A histidine sits at the end of a helix in maltokinase, flanked by arginines, with tyrosines and charged side chains nearby. What does an antibody Fv need in order to fit this surface? Every structure and binding outcome here is predicted by computation, and none is measured.

The target: MPQPAVRDVAGMLRSFDYAGRSVDPRQPDWAVRCRAAYCSGYGEAAGRDPRTEPVLLRAYETDKAVYEVLYEARHRPEWLPVPMAAVRRLATADPAA

The starting antibody: VH: QVQLQQSRAELARPGASVKMSCKASGYTFTSYSMQWVKQRPGQALEWIGYINPRSGNSKNNQKFKDKATLTADKSSSTAYMQLSSLTSDDSAVYYCARPGPDDSYWGQGTTLTVSS VL: DIVLTQSPAILSVTPGDSVSLSCRASQSIFKPLHWYQQRSHESPRLLITYASDRASGIPSRFSGNGSGTDFTLNINSVETEDFGMYFCQQDRSFPETFGGGTKLEIK

Computed backbone of the complex, before any changes:
């Protein structure tokens, strides 16, 4: 099933938000560019850009981001802003893109 | 290097209480919760609960609500678990663990034996 | 509480074999299913988080998949250091729970 690949991509997209916290000065475009570049590179290597299934990709990323909010609130509260920002971003998706 | 050093094996009588420790090093103690896990011989792991060392707040599995009390001392980077009203069912190895999304660090375990 | 049922209870193999270990949840947990290894006389070691994400330093012969209720840990080409106990764990629902374990032993 092609769905495991989209799930794995969604997980990697979450990693870029976390890595972006380490970028100094803060660069909000860094994670945006990394996510886009990763999907494009994946598409070239695997034959299909995961963004061609945008509803499914967004669902997987959102579920993981919500889990991260609960996890960080419990175990690493200093990291909570990272998944919170992701949930806000995913909740305000641009349908016209 | 992250290290969790747990206190020595305990031998206790039924009805007593014990307090075991988990000394943390190699990371910022107040930035992570500390979890506690029970393992009876030949049985699955049981999650006891966690404590946030910064706030002192803890949250336990309901099964351990009246059994285990979790505390932490920020100045010594040490987490504690007190087990009360001991019975033979409390005989187990107890682990402390510091969670993380990419890795998890566990102490070596403290063996508790409760006998008549 | 979510019950995690692992099967088989014991899996006897020869080094070099590839194996799959099953963990089934009593109700859907979507993805927060994690796998631990515990060698004899050692503390648990995290292998896989969130069904499929390999923990730091874990060899690529370990992989995980699944979602909802059915999860699998795969070990491609078992090595001698891989023998021991394997536990799944969920932290989607409070309280966190562990499976009963699968013992991987040499045939």
């Amino acid at each position: 099933m092609p769905q495991p690949a989209v799930r794995d991509v969604a997980g990697m997209l979450r990693s870029f938000d976390y890595a972006g916290r380490s970028v100094d000065p803060r660069q909000p475009d860094w994670a945006v560019r990394c996510r886009a570049a990763y999907c494009s590179g994946y598409g070239e290597a695997a034959g299909r850009d995961p963004r061609t299934e945008p509803v499914l990709l967004r669902a997987y990323e959102t579920d993981k981001a919500v889990y991260e909010v609960l996890y960080e609130a419990r175990h690493r509260p200093e990291w909570l802003p990272v998944p919170m920002a992701a949930v806000r971003r995913l909740a305000t998706a641009d349908p016209a893109a | 290097q992250v290290q969790l050093q747990q206190s020595r094996a305990e031998l206790a009588r039924p009805g007593a209480s014990v307090k075991m420790s988990c000394k943390a090093s190699g990371y910022t103690f107040t930035s992570y919760s500390m979890q506690w896990v029970k393992q009876r011989p030949g049985q699955a792991l049981e999650w006891i609960g966690y404590i946030n060392p910064r706030s002192g707040n803890s949250k336990n599995n309901q099964k351990f609500k009246d059994k285990a009390t979790l505390t932490a001392d920020k100045s010594s980077s040490t987490a504690y678990m007190q087990l009360s009203s001991l019975t033979s069912d409390d005989s187990a190895v107890y682990y402390c663990a510091r969670p993380g999304p990419d890795d998890s660090y566990w102490g070596q375990g403290t063996t508790l034996t409760v006998s008549s | 509480d979510i019950v995690l049922t692992q099967s088989p209870a014991i899996l006897s193999v020869t080094p070099g074999d590839s194996v799959s270990l099953s963990c089934r949840a009593s109700q859907s947990i979507f993805k927060p299913l994690h796998w631990y290894q515990q060698r004899s006389h050692e503390s648990p070691r995290l292998l896989i988080t969130y069904a499929s994400d390999r923990a730091s330093g874990i060899p690529s012969r370990f992989s995980g998949n699944g979602s909802g209720t059915d999860f699998t840990l795969n070990i491609n080409s078992v090595e001698t250091e891989d023998f021991g106990m394997y536990f799944c764990q969920q932290d989607r629902s409070f309280p966190e729970t562990f499976g009963g374990g699968t013992k991987l032993e040499i045939k």

H: marks the antibody's heavy chain, L: marks its light chain, and unprefixed residues belong to the target. Numbering is sequential along each chain rather than by an antibody scheme. Each round modifies the template, meaning the best design so far.

Problem: Round 1 combines H:p.Ser33Ala and H:p.Pro101Glu. In CDR-H1, H:Ser33 rests against His75 and hydrogen-bonds to it through both backbone and side chain. In CDR-H3, H:Pro101 leans on Arg76. What does the pair do to binding?

Solution: It severely impairs predicted binding. No reliable pose emerges. Losing the hydroxyl or adding a charge could be responsible, but this round cannot separate them.

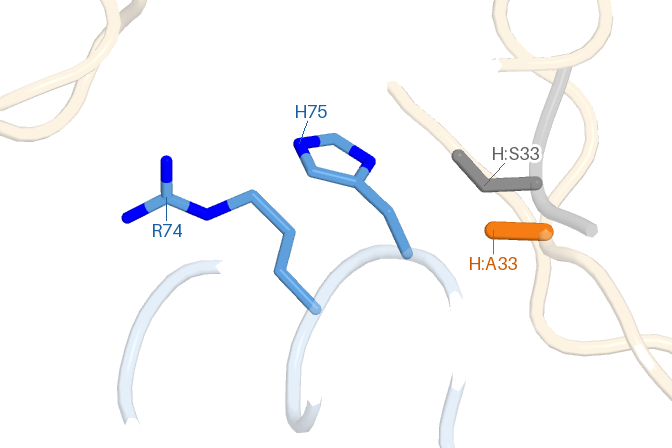
H:p.Ser33Ala beside Arg74 and His75, with the old side chain gray, the new one orange and target residues blue. These views use one predicted model apiece and draw its polar contacts as dashes; some don't hold up in repeat predictions, and the text doesn't count them.

Problem: Round 2 pairs H:p.Ser33Arg, at the same His75 contact, with L:p.His34Asn, where the CDR-L1 histidine only grazes Tyr67. Your call: keep, cut or indifferent?

Solution: Cut; modelled binding is far worse. The antibody cannot be placed with confidence. Arginine may be unable to mimic serine's close fit, though either substitution could contribute.

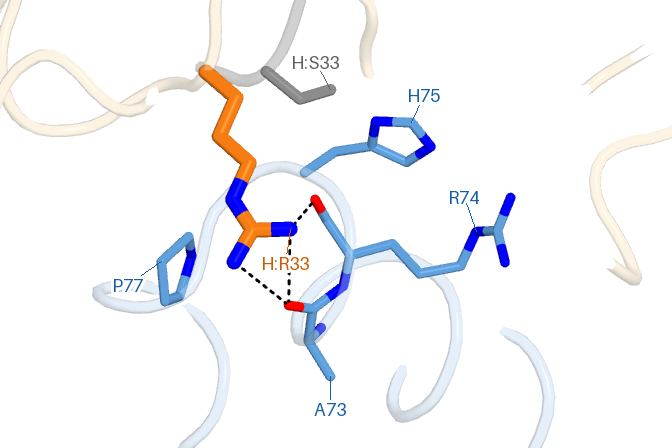
H:p.Ser33Arg with Ala73, Arg74, His75 and Pro77.

Problem: Round 3 makes L:p.Asp91Glu. This CDR-L3 aspartate lies against Tyr67 and hydrogen-bonds to it, while its backbone bonds to Arg74. Does binding stay intact?

Solution: No, it is predicted to suffer. The pose is uncertain, but since the charge is unchanged, the extra methylene probably carries the carboxylate out of position.

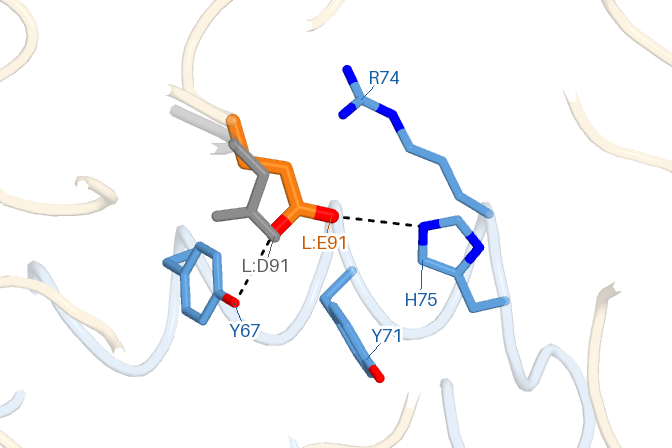
L:p.Asp91Glu with Tyr67, Tyr71, Arg74 and His75.

Problem: Round 4 brings H:p.Ser31Lys and H:p.Gly100Val. The CDR-H1 serine hydrogen-bonds to Glu78, and the CDR-H3 glycine's backbone to Tyr71. How does this variant stack up against the template?

Solution: Behind it in predicted binding. Yet H:Lys31 forms a salt bridge with Glu78, H:Val100 keeps the backbone bond, and H:Pro99 and H:Pro101 gain contact with Tyr71. The contacts do not explain the loss.

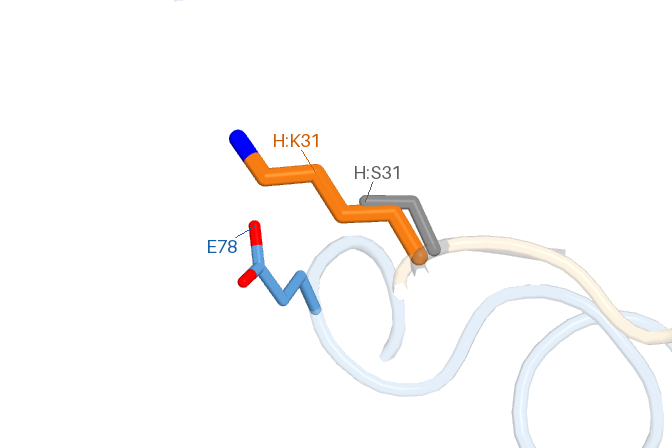
H:p.Ser31Lys beside Glu78.

Problem: Round 5 tries L:p.Asp91Leu, replacing the partner of Tyr67 and Arg74 with a nonpolar residue of similar shape. Weaker or stronger?

Solution: Weaker, by prediction. Leucine settles against Tyr71 and gives up the original contacts. Taken with the glutamate result, this suggests that both aspartate's polarity and its short reach matter.

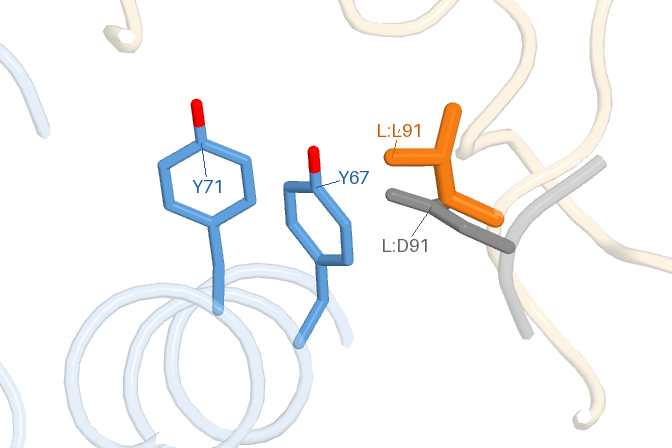
L:p.Asp91Leu with Tyr67 and Tyr71.

Problem: Round 6 makes H:p.Pro101Met, exchanging the rigid ring beside Arg76 for a flexible chain. Is the change neutral?

Solution: Yes, computed binding is about the same, and the template stays. Methionine lies against Glu68, Tyr71 and Glu72 instead, perhaps trading one patch for another of similar worth.

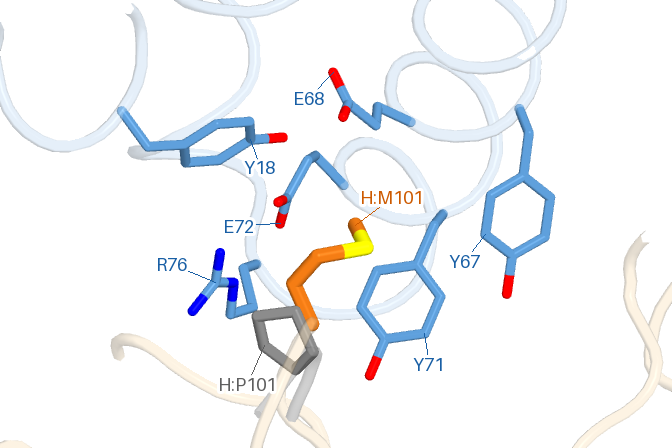
H:p.Pro101Met with Glu68, Tyr71, Glu72 and Arg76.

Problem: Round 7 joins H:p.Ser33Ala, at His75, with L:p.Phe30Leu, where the CDR-L1 ring covers Tyr60 and Asp63. What happens to binding?

Solution: It is greatly impaired in the prediction, with no dependable pose. Altering H:Ser33 is the common thread in the large losses so far, although it has always had a companion substitution.

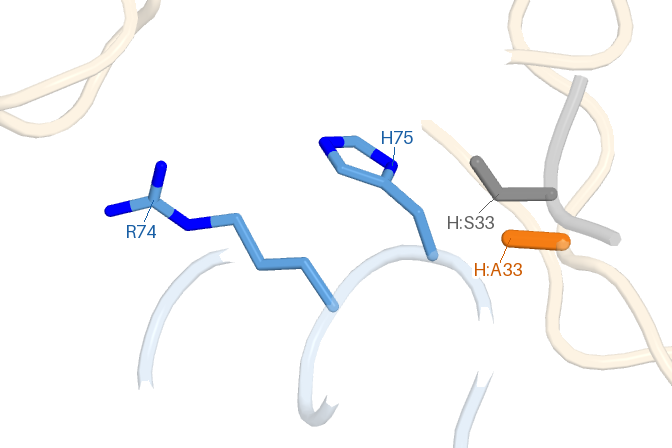
H:p.Ser33Ala next to Arg74 and His75.

Problem: Round 8 takes H:p.Pro101Glu alone, again replacing the proline that touches Arg76. Keep, cut or indifferent?

Solution: Cut; predicted binding worsens. The new carboxylate lands near Glu68 and Glu72, which probably repel it while tolerating uncharged methionine. The loss is smaller than in round 1, suggesting that H:p.Ser33Ala adds harm of its own there.

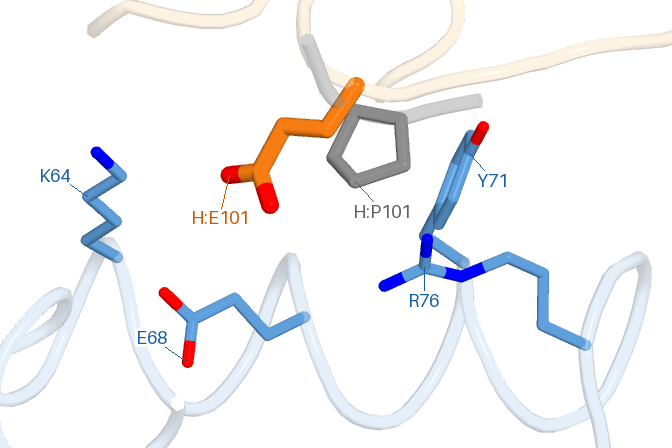
H:p.Pro101Glu with Lys64, Glu68, Tyr71 and Arg76.

Problem: Round 9 combines H:p.Tyr32Leu, H:p.Ser33Leu and L:p.Asp53Ser. The tyrosine rests on Arg76, the serine holds His75, and the CDR-L2 aspartate forms a salt bridge with Lys64. Is binding left intact?

Solution: No, modelled binding falls sharply. Without a trustworthy pose, we cannot divide the blame, though the result fits a need for serine opposite His75.

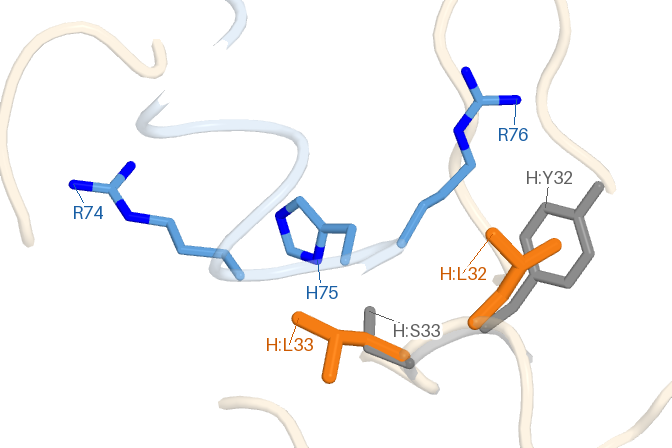
H:p.Ser33Leu and H:p.Tyr32Leu, laid onto the earlier design's pose, with Arg74, His75 and Arg76.

Problem: Round 10 makes L:p.Lys31Arg and L:p.Asp53Glu. The CDR-L1 lysine lies along Arg7, and the aspartate pairs with Lys64. Where does this variant stand against the template?

Solution: Ahead of it in predicted binding, so both substitutions enter the template. L:Glu53 retains the salt bridge, and L:Arg31 stays against Arg7 despite their like charges. Longer reach may improve the fit, but the contacts offer no clear explanation, and neither substitution is tested alone.

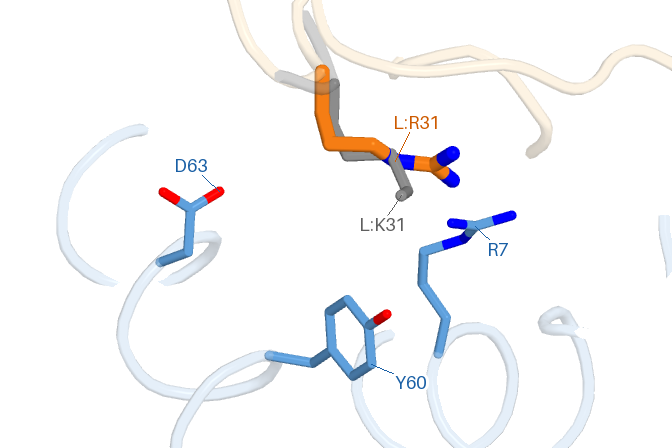
L:p.Lys31Arg with Arg7, Tyr60 and Asp63.

Problem: Round 11 makes L:p.Tyr50Trp in CDR-L2. In the template, this tyrosine sits against Lys64 and Tyr67 and hydrogen-bonds to Asp63 and the backbone of Lys64. Weaker or stronger?

Solution: Stronger, as modelled, and tryptophan carries forward. It keeps the packing without those hydrogen bonds. Elsewhere, L:Arg31 gains a salt bridge with Asp8 and L:Ser67 a hydrogen bond to Arg7, while L:Asp91 loses its backbone bond to Arg74. The broader ring plausibly covers the helix better and shifts the light chain's seating.

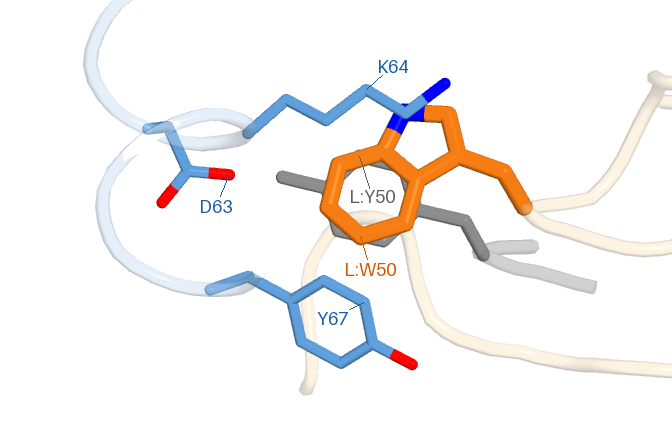
L:p.Tyr50Trp with Asp63, Lys64 and Tyr67.

Problem: Round 12 combines H:p.Pro101Asn, at the Arg76 contact, with L:p.Glu53Ser, at the Lys64 salt bridge. Is this neutral for binding?

Solution: No, it is predicted to be detrimental. H:Asn101 merely brushes Tyr71 and Arg76, and L:Ser53 finds no lasting partner. Lost packing, lost charge pairing or both may account for it.

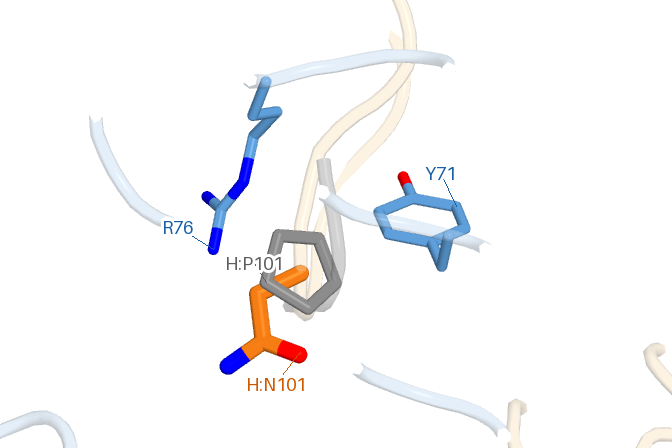
H:p.Pro101Asn with Tyr71 and Arg76.

Problem: Round 13 changes neighbors in CDR-L3 with L:p.Asp91His and L:p.Arg92Ser. The aspartate bonds to Tyr67, and the arginine forms a salt bridge with Asp63. What does this do to binding?

Solution: It drastically impairs computed binding. No convincing arrangement is found. The result agrees with the earlier sensitivity of L:Asp91, although removing the arginine may add to the damage.

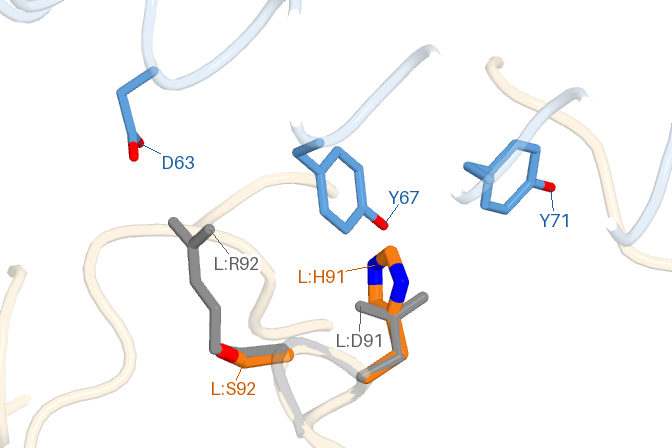
L:p.Asp91His and L:p.Arg92Ser, laid onto the earlier design's pose, with Asp63, Tyr67 and Tyr71.

Problem: Round 14 brings H:p.Ser58Thr, H:p.Pro101Leu and L:p.Phe30Glu. The CDR-H2 serine has no consistent target contact, the proline touches Arg76, and the phenylalanine now meets Arg7, Tyr60 and Asp63. Keep, cut or indifferent?

Solution: Keep; predicted binding improves, and all three join the template. H:Leu101 nestles against Tyr18 and Tyr71, while H:Thr58 remains unengaged. L:Trp50 gains contact with Asp63, and L:Phe94 with Arg74. On the other hand, L:Glu30 sits near the like-charged Asp63, and L:Arg92 loses its salt bridge. The new packing may outweigh those costs, but no single substitution can claim the gain.

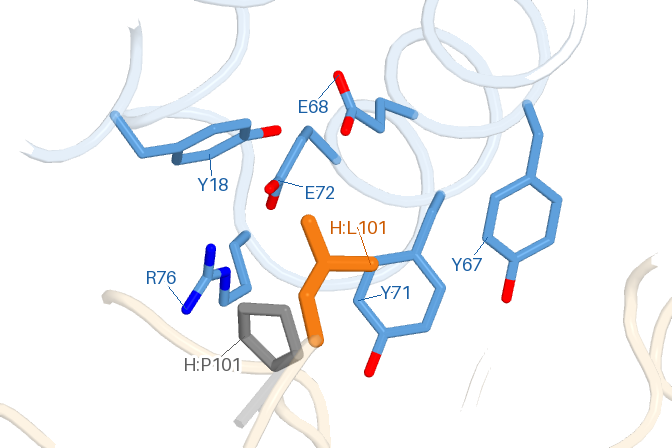
H:p.Pro101Leu with Tyr18, Tyr67, Tyr71 and Arg76.

Problem: Round 15 combines H:p.Tyr32Trp, H:p.Pro99Ala and L:p.Phe94Tyr. The original residues press against Arg76, His75 and Arg74, respectively. Does binding survive intact?

Solution: No, it is expected to weaken. H:Trp32 still meets Arg76, and L:Tyr94 adds a hydrogen bond to Arg74. H:Ala99 bonds to Tyr71 through its backbone but leaves His75. That departure is a possible cause, though it is not isolated.

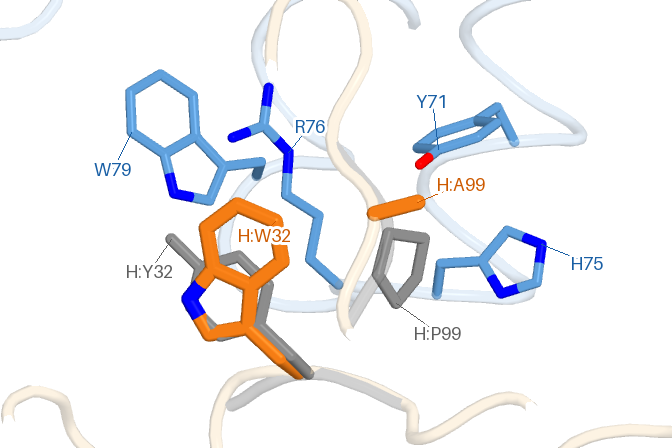
H:p.Tyr32Trp and H:p.Pro99Ala with Tyr71, His75, Arg76 and Trp79.

Problem: Round 16 makes H:p.Ser33His alone, replacing the serine bonded to His75 with another residue capable of hydrogen bonding. How does it compare with the template?

Solution: Far behind in predicted binding. H:His33 keeps the backbone bond to His75, bonds to the backbone of Arg74, and touches Arg74, His75 and Pro77. Its neighbors even reach Trp79. However, the side-chain bond to His75 disappears, as does the packing of H:Tyr50 against that residue. Since variants with smaller and larger replacements all fare badly, a compact hydroxyl appears to be what suits this spot.

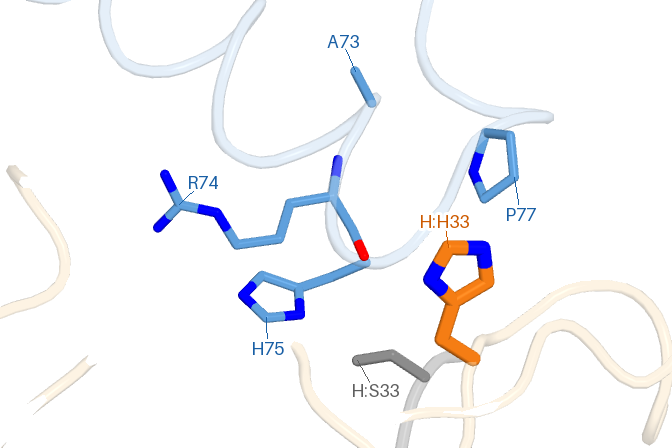
H:p.Ser33His with Ala73, Arg74, His75 and Pro77.

Problem: Round 17 pairs L:p.Pro32Phe with L:p.Trp50Tyr. The CDR-L1 proline touches Tyr67, and the tryptophan spans Asp63, Lys64 and Tyr67. Weaker or stronger?

Solution: Weaker, in the prediction. L:Phe32 reaches Tyr67 and Leu70, while L:Tyr50 meets Lys64 and Tyr67 and bonds to the backbone of Asp63. Tyr67 gains H:Leu101 and L:His34 as neighbors but loses L:Asp91. Undoing round 11 probably costs something, and the phenylalanine may also disturb the fit around Tyr67.

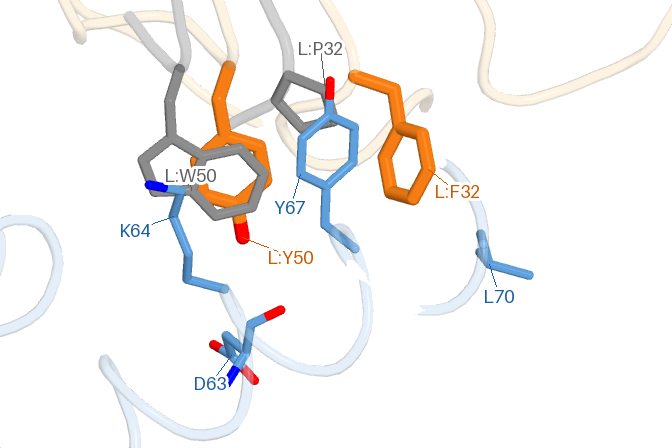
L:p.Trp50Tyr and L:p.Pro32Phe with Asp63, Lys64, Tyr67 and Leu70.

The best design overall is the template from round 14, carrying H:p.Ser58Thr, H:p.Pro101Leu, L:p.Phe30Glu, L:p.Lys31Arg, L:p.Tyr50Trp and L:p.Asp53Glu. Its predicted binding is far better than the starting antibody's, and its interface is modelled with confidence.

Its sequence: VH: QVQLQQSRAELARPGASVKMSCKASGYTFTSYSMQWVKQRPGQALEWIGYINPRSGNTKNNQKFKDKATLTADKSSSTAYMQLSSLTSDDSAVYYCARPGLDDSYWGQGTTLTVSS VL: DIVLTQSPAILSVTPGDSVSLSCRASQSIERPLHWYQQRSHESPRLLITWASERASGIPSRFSGNGSGTDFTLNINSVETEDFGMYFCQQDRSFPETFGGGTKLEIK

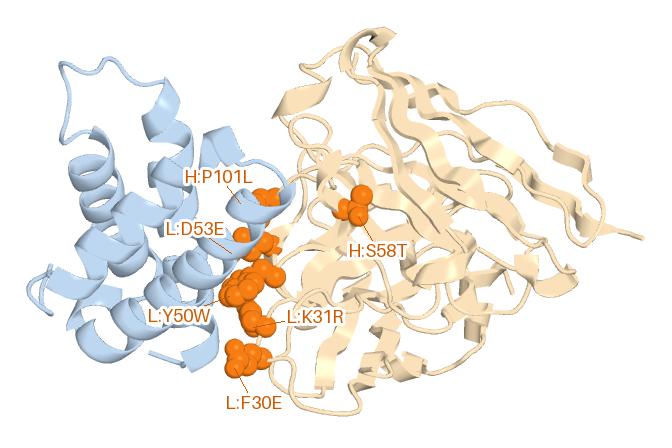
The whole final complex, with the target pale blue, the binder pale orange and side chains that differ from the start as orange spheres.

What, then, does this target want? The predictions favor short polar side chains at two anchors: H:Ser33 bonded to His75, and L:Asp91 bonded to Tyr67. In the best model, H:Tyr50 and H:Pro99 also enclose His75, H:Tyr32 and L:Phe94 lie against the flanking arginines, and H:Ser31 and H:Arg54 engage Glu78.

Beyond the anchors, the predictions favor a broad aromatic ring, L:Trp50, over Lys64 and Tyr67, the only gain traced to a single substitution. With less certainty, they favor acidic L:Glu53 opposite Lys64, basic L:Arg31 near Asp8, and nonpolar H:Leu101 against Tyr18 and Tyr71.

They disfavor replacing either anchor, even by a residue of similar chemistry, and bringing negative charge from CDR-H3 toward Glu68 and Glu72. In these models, extra contacts elsewhere do not make up for a disturbed hold on His75 or Tyr67.